User: Which surface of the target does the binder cover? The target is a four-helix bundle protein from Gemmatimonas: MQDPANIQAWHRAIELAVRVHRITRSIRRAEAPGLASQLRRAVGSIPTNIAEGVGQPTAADCARFLSYAISSAFEVESHLVLAEKLGLRLPGIGDAIDETRQVRRMTYGLRQHFVRKAADEKAAAKGKEASRPSDLPPPP

The starting binder is a 93-residue minibinder: LEKLENMIDIQAKEFRDISDKYLPKDIKKFMNKYTEIVIKFLREELEELRKKKEEDDDDDDDDDDDDDDEDDLLELLNLFKRVFMIMVRKNAR

Computed backbone of the complex, before any changes:
């Protein structure tokens, strides 16, 4: 949790969740059954998965949780676009779609950092095995 | 709404107490900023619900929408608590 980029992505995801929850208050059940509930569940998964990922013991596991967060962001965008296509009058929905995309891109960048770090960790482990001299006994 | 206001106040105190007890100084700074942001937002939303209730009582209102608004705010409080506790667990060890 020492990386400022992790904290920034997490904060942005919380602010997005706040924004989307506010929009769901304007979705009438009769107009779009289940949409508000699905939006709230999907948007809540973004900061949850970022938080879970940043504490993982390996970079590969961090990247996996960030992939879950990215998938949730695609779900949120899909639901918001659907609401727009249904003609629902939801103040701020365009800004919410844009912020969802921004959070997804930020989270993707962070994921790619951990993918590279996981590859470096694997290469270092392989280098350690390959550098074991055949003339010496292996370390205990 | 008074029940929900009390729950928000209790949660604000709990967030501060947990942060003080379990978190290192650097993480505590960030979590206290998080607490200020989310609690301020929740209080602002509660005030908007109070104004809406007072302003629009003479219209045919949809009682389902009123219950959904309070449930939405409670759901958001619970989301903030869940995320807070994940961060505490990850950084207190």
């Amino acid at each position: 949790m020492q990386d400022p980029a992790n904290i920034q992505a997490w904060h942005r995801a919380i602010e997005l969740a706040v924004r989307v929850h506010r929009i769901t208050r304007s979705i009438r059940r009769a107009e779009a059954p289940g949409l508000a509930s699905q939006l709230r569940r999907a948007v809540g998964s973004i900061p949850t998965n970022i938080a879970e990922g940043v504490g993982q013991p390996t970079a590969a596991d961090c990247a996996r949780f960030l992939s879950y967060a990215i998938s949730s962001a695609f779900e949120v965008e899909s639901h918001l676009v659907l609401a727009e296509k249904l003609g629902l009058r939801l103040p701020g929905i365009g800004d919410a779609i844009d912020e969802t995309r921004q959070v997804r891109r930020m989270t993707y960048g962070l994921r790619q950092h951990f993918v590279r770090k996981a590859a470096d960790e694997k290469a270092a482990a392989k280098g350690k095995e390959a550098s074991r001299p055949s003339d010496l006994p292996p370390p205990p | 709404l008074e029940k929900l206001e009390n729950m928000i106040d209790i949660q604000a105190k709990e967030f501060r107490d947990i942060s003080d007890k379990y978190l290192p100084k650097d993480i505590k700074k960030f979590m206290n900023k998080y607490t200020e942001i989310v609690i301020k937002f929740l209080r602002e939303e509660l005030e908007e619900l109070r104004k809406k209730k007072e302003e629009d009582d003479d219209d045919d209102d949809d009682d389902d929408d009123d219950d959904d608004d309070e449930d939405d705010l409670l759901e958001l409080l619970n989301l903030f608590k869940r995320v807070f506790m994940i961060m505490v667990r990850k950084n207190a060890r």

Reply: The site is a mostly helical face running along target W10, I14, V18 and R25, and along P47, A51 and V54. The starting binder has no reliable placement on it. All structures and outcomes here come from computation, not experiment.

User: What does binder swap L49K do in helix 2, where L49 has no defined contacts?

Reply: Predicted affinity is about level. The binder still lacks a reliable placement, so the start remains the best design so far.

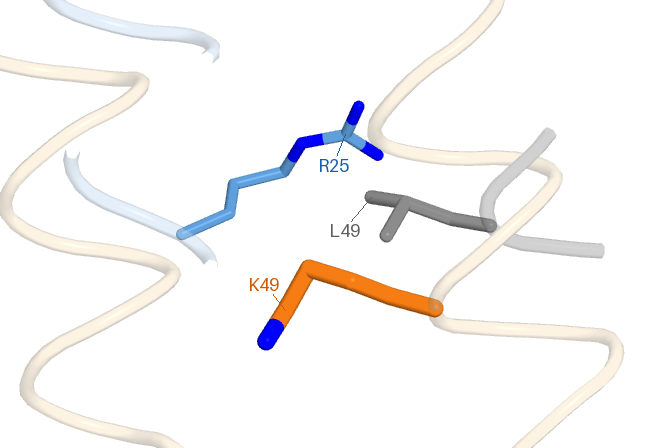
Binder L49K near target R25, with the old side chain gray, the new one orange and target residues blue. These views use one predicted model apiece and draw its polar contacts as dashes; the discussion ignores those that don't recur across predictions.

User: What about Y34Q+E48L, also in helix 2 and without defined contacts?

Reply: The design ranks higher, and both swaps carry forward. Q34 lies against target W10, H11 and I14 and hydrogen-bonds to H11, while L48 has no consistent partner. That bond may help locate the helix, though neither swap is tested alone.

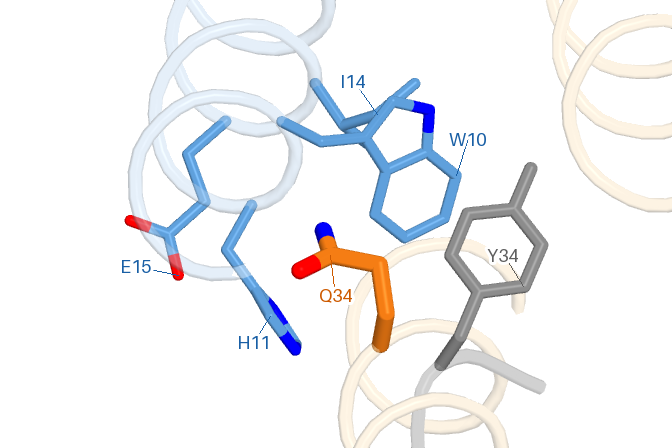
Y34Q with target W10, H11, I14 and E15.

User: And K52R+D68E+K90M? Only K90, in helix 3, has a steady contact, with target G55.

Reply: It underperforms the best design so far in silico and is dropped. The placement becomes uncertain, leaving no contacts to explain why.

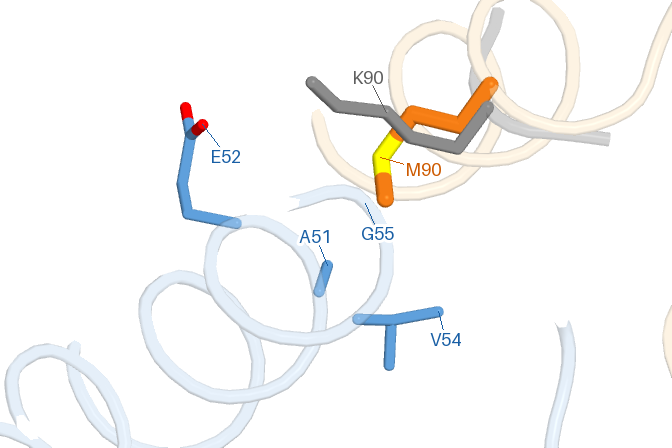
K90M laid onto the earlier pose, with target A51, E52, V54 and G55.

User: How does L73Q+V83Y+K90Y fare? In helix 3, L73 meets target R25, V83 meets W10, P47 and T48, and K90 meets G55.

Reply: It is predicted to destabilize the complex greatly and is discarded. No dependable pose remains. Tyrosine may be too bulky at 83, but the other swaps could contribute.

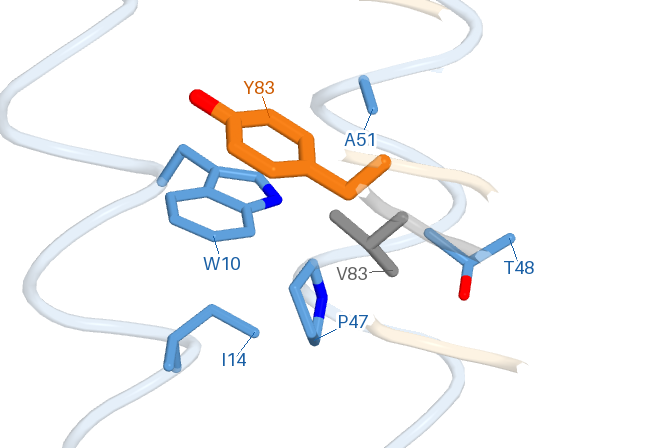
V83Y with target W10, I14, P47, T48 and A51.

User: What of I27L+M31F+D65E? In helix 2, I27 touches target Q2 and M31 touches W10, while loop residue D65 has no steady partner.

Reply: Predicted affinity rises, making this the best design so far. L27 grazes target I7, F31 rests on W10 and E65 forms a salt bridge with R28, although binder F80 loses W10. Aromatic packing and the new charge pair could each help.

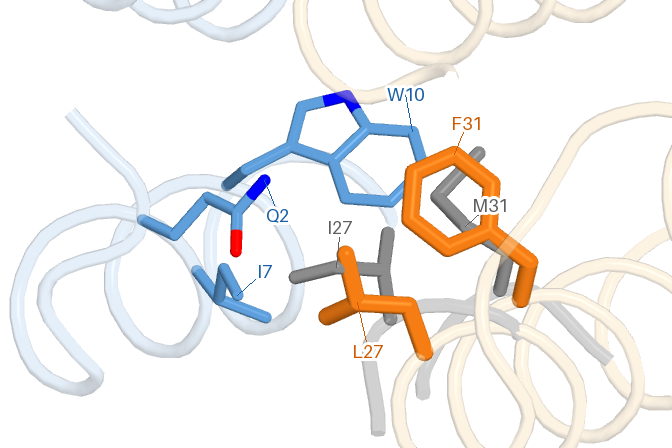
I27L+M31F with target Q2, I7 and W10.

User: And F41H+F80L+K90A? F41 covers target V18 and R22, F80 meets I14, and K90 lies on G55 and pairs with E52.

Reply: The combination is computed to be unfavorable and is not kept. H41 retains only target V18, L80 loses steady contact, and A90 meets V54 but cannot form the salt bridge. The smaller side chains probably cover less surface.

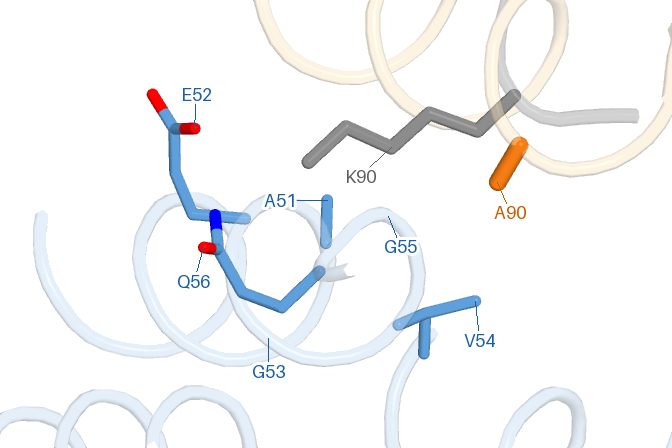
K90A with target A51, E52, V54 and G55.

User: What does L73Q do alone? L73 now just brushes target R25.

Reply: The ranking hardly moves, so leucine stays. Q73 brushes target R25 too, suggesting a peripheral position that probably did not drive the earlier triple swap's loss.

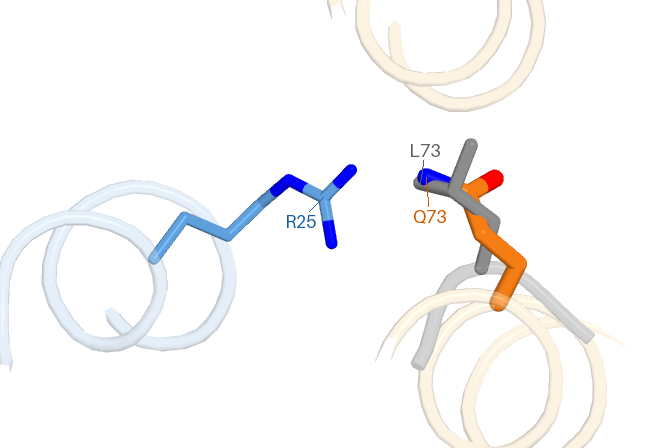
L73Q with target R25.

User: How about F80W+V83L? F80 sits on target I14, and V83 on W10, P47 and T48.

Reply: The design ranks far lower and is set aside. The binder can no longer be placed reliably. Enlarging two side chains on the same helix face may crowd the interface.

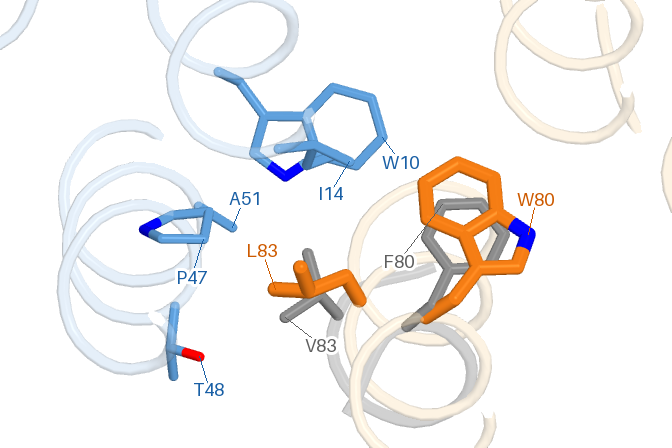
F80W+V83L with target W10, I14, P47, T48 and A51.

User: And L76F, where helix 3's leucine contacts target H21?

Reply: It is predicted to stabilize the complex and carries forward. F76 spans target A17, V18 and H21, so the ring seems to fill this patch better. Binder F41, E44 and E45 gain contacts with target H21, R22 and R25 respectively, while a few helix 3 contacts lapse, including binder E75's salt bridge to target R40.

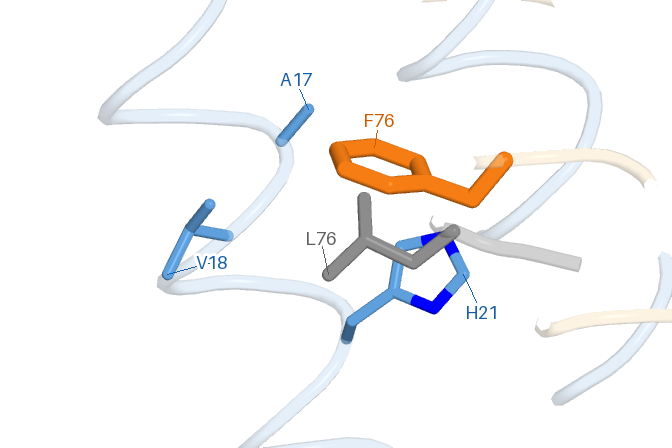
L76F with target A17, V18 and H21.

User: What happens with F76I, given that the ring contacts target A17, V18 and H21?

Reply: Predicted affinity falls steeply, so F76 stays. I76 keeps target A17 and H21 but misses V18, and contacts elsewhere reshuffle. Like leucine, isoleucine apparently lacks the ring's reach.

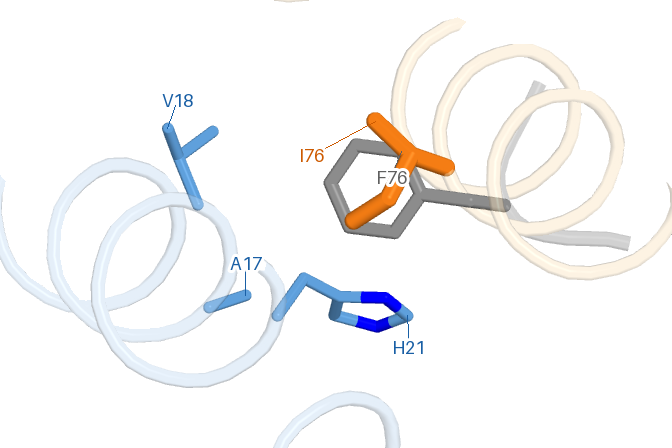
F76I with target A17, V18 and H21.

User: And F80L+I86V? F80 currently meets target W10 and I14, and I86 meets A51.

Reply: This pair underperforms badly in silico and is dropped. No trustworthy pose emerges. Both swaps shrink hydrophobic side chains, which may leave gaps.

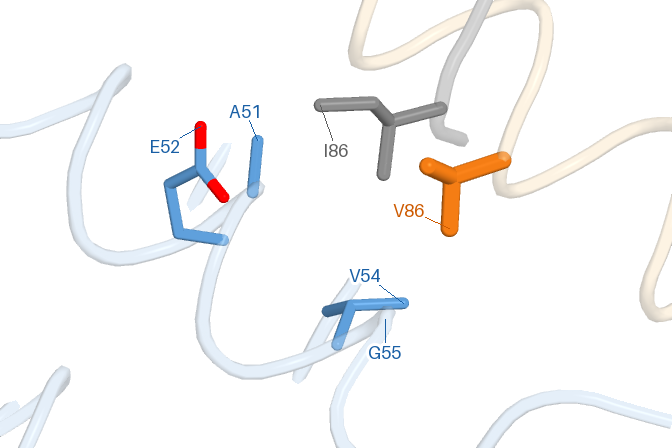
I86V with target A51, E52, V54 and G55.

User: What about F30L+R82K+M87V? F30 touches target I7 and H11, R82 pairs with E52, and M87 reaches I7, W10 and A51.

Reply: It is computed to be strongly unfavorable and is left behind. K82 preserves the salt bridge, but L30 only skims target I7 and V87 only skims A51. Lost packing is the likelier cause.

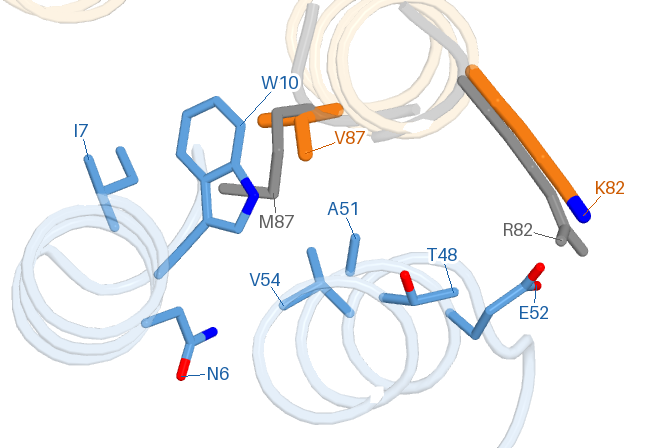
R82K+M87V with target I7, W10, A51 and E52.

User: How does F15M+F80Y+K90M do? F15, in helix 1, has no steady contact, F80 meets target W10 and I14, and K90 grazes V54.

Reply: It outperforms the best design so far in silico and replaces it. M15 stays clear of the target, Y80 keeps I14, and M90 lies on V54 and G55. Methionine may suit that uncharged patch, but K90M also appeared in a lower-ranked design, so credit is uncertain.

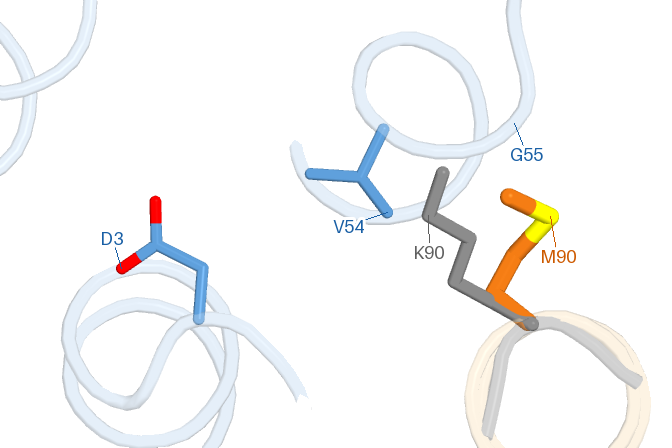
K90M with target D3, V54 and G55.

User: And F41Y+E65L+F76I? F41 covers target V18, H21 and R22, E65 brushes R29, and F76 spans A17, V18 and H21.

Reply: The design ranks much lower and is rejected. Y41 keeps those contacts and adds a hydrogen bond to target H21, L65 has no steady partner, and I76 retains only H21. F76I was costly alone, so it may account for the loss.

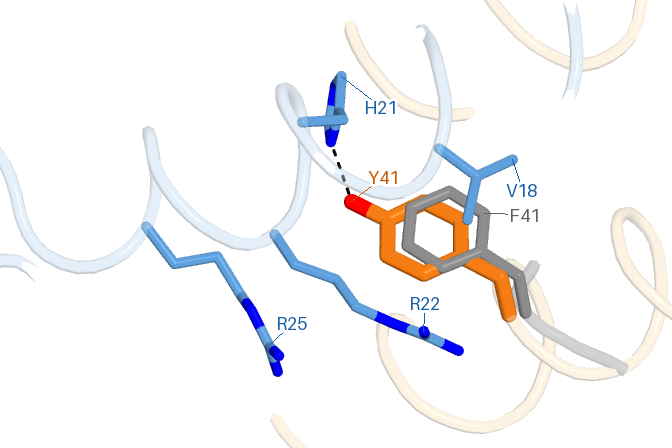
F41Y with target V18, H21, R22 and R25.

User: What of V38I+L48V+Y80Q? V38 skims target I14, L48 rests on R25, and Y80 on I14.

Reply: Predicted affinity drops sharply, and none is kept. I38 and Q80 both contact target I14, but V48 hardly reaches R25, and binder F76 loses V18. Losing the ring at 80 or length at 48 may weaken packing.

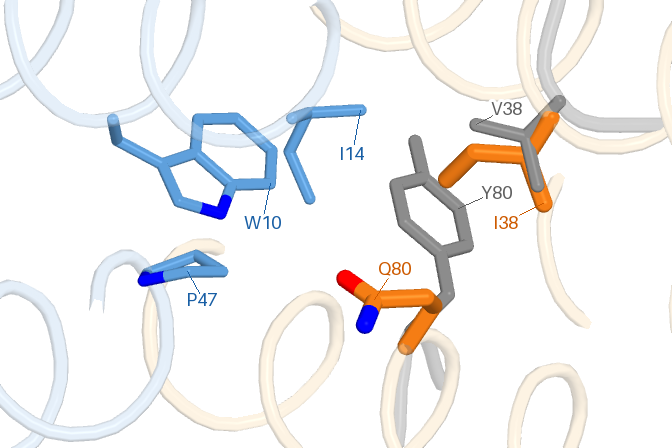
V38I+Y80Q with target W10, I14 and P47.

User: And V83G? V83 now contacts target W10, P47, T48 and A51.

Reply: The swap is computed to be favorable and is kept. G83 only grazes target W10 and A51, yet binder Y80 gains W10, F31 gains I7 and D69 pairs with R40, while M87 loses I7. Glycine usually weakens helices, but removing the side chain here may let the neighbors settle closer.

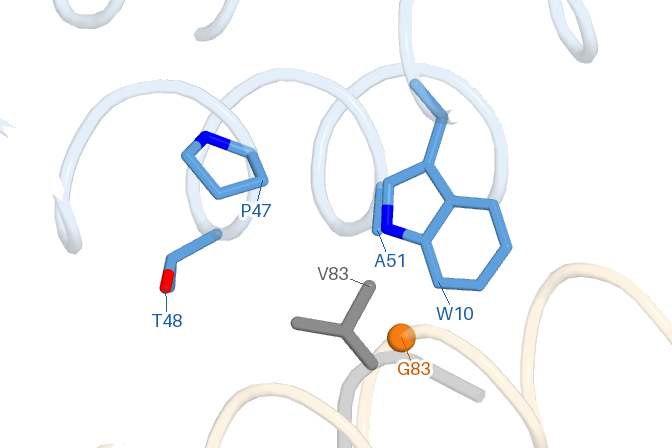
V83G with target W10, P47, T48 and A51.

User: What about F41V+G83K+R89K? F41 covers target V18, H21 and R22, G83 grazes W10 and A51, and R89 brushes G55.

Reply: It is predicted to destabilize the complex severely and is dropped. The placement becomes unreliable. Removing the ring at 41 and crowding 83 are both plausible causes.

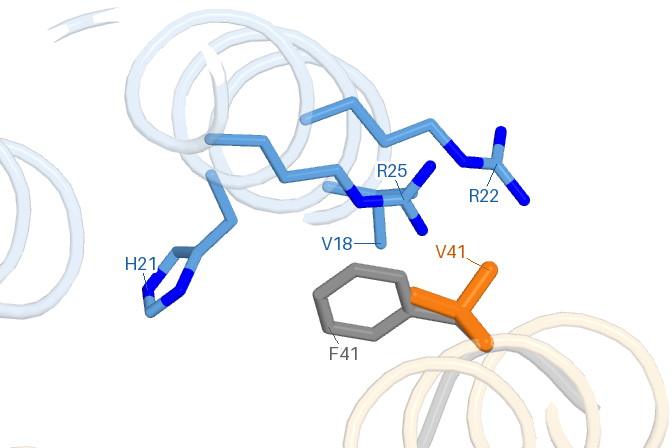
F41V laid onto the earlier pose, with target V18, H21, R22 and R25.

User: Which design is best overall?

Reply: The one carrying F15M+I27L+M31F+Y34Q+E48L+D65E+L76F+F80Y+V83G+K90M ranks far above the start, with a confidently predicted interface: LEKLENMIDIQAKEMRDISDKYLPKDLKKFFNKQTEIVIKFLREELELLRKKKEEDDDDDDDDDEDDDDEDDLLEFLNLYKRGFMIMVRMNAR

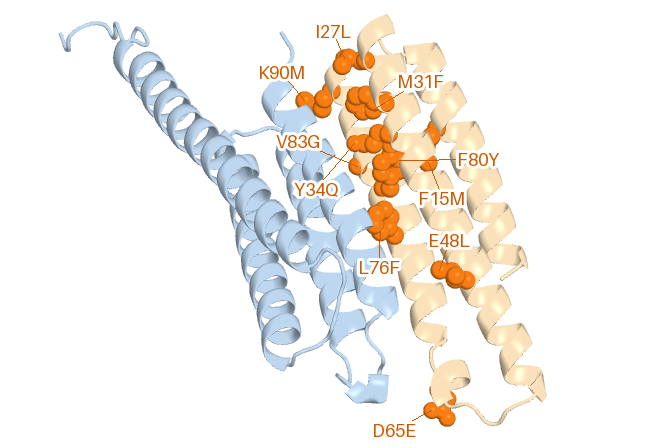
The final complex, with the target pale blue, the binder pale orange and side chains that differ from the start as orange spheres.

User: What does this target want from a binder?

Reply: The predictions favor broad hydrophobic coverage from helices 2 and 3. The clearest evidence, from single swaps, supports phenylalanine at binder 76, over target A17, V18 and H21, and glycine rather than valine at 83.

Less directly, they favor aromatics at binder 30 and 31 near target I7, at 41 over V18, H21 and R22, and at 80 over W10 and I14. Binder Q34 supplies a hydrogen bond to target H11, and hydrophobic I86, M87 and M90 cover the patch around target A51 and V54. Around this core, binder E44, E45, D69 and D72 pair with target R22, R25 and R40, and binder R82 with target E52.

The predictions argue against isoleucine at binder 76 and, from combined swaps only, against bulk at 83 or smaller side chains at 30, 41, 80, 86 and 87.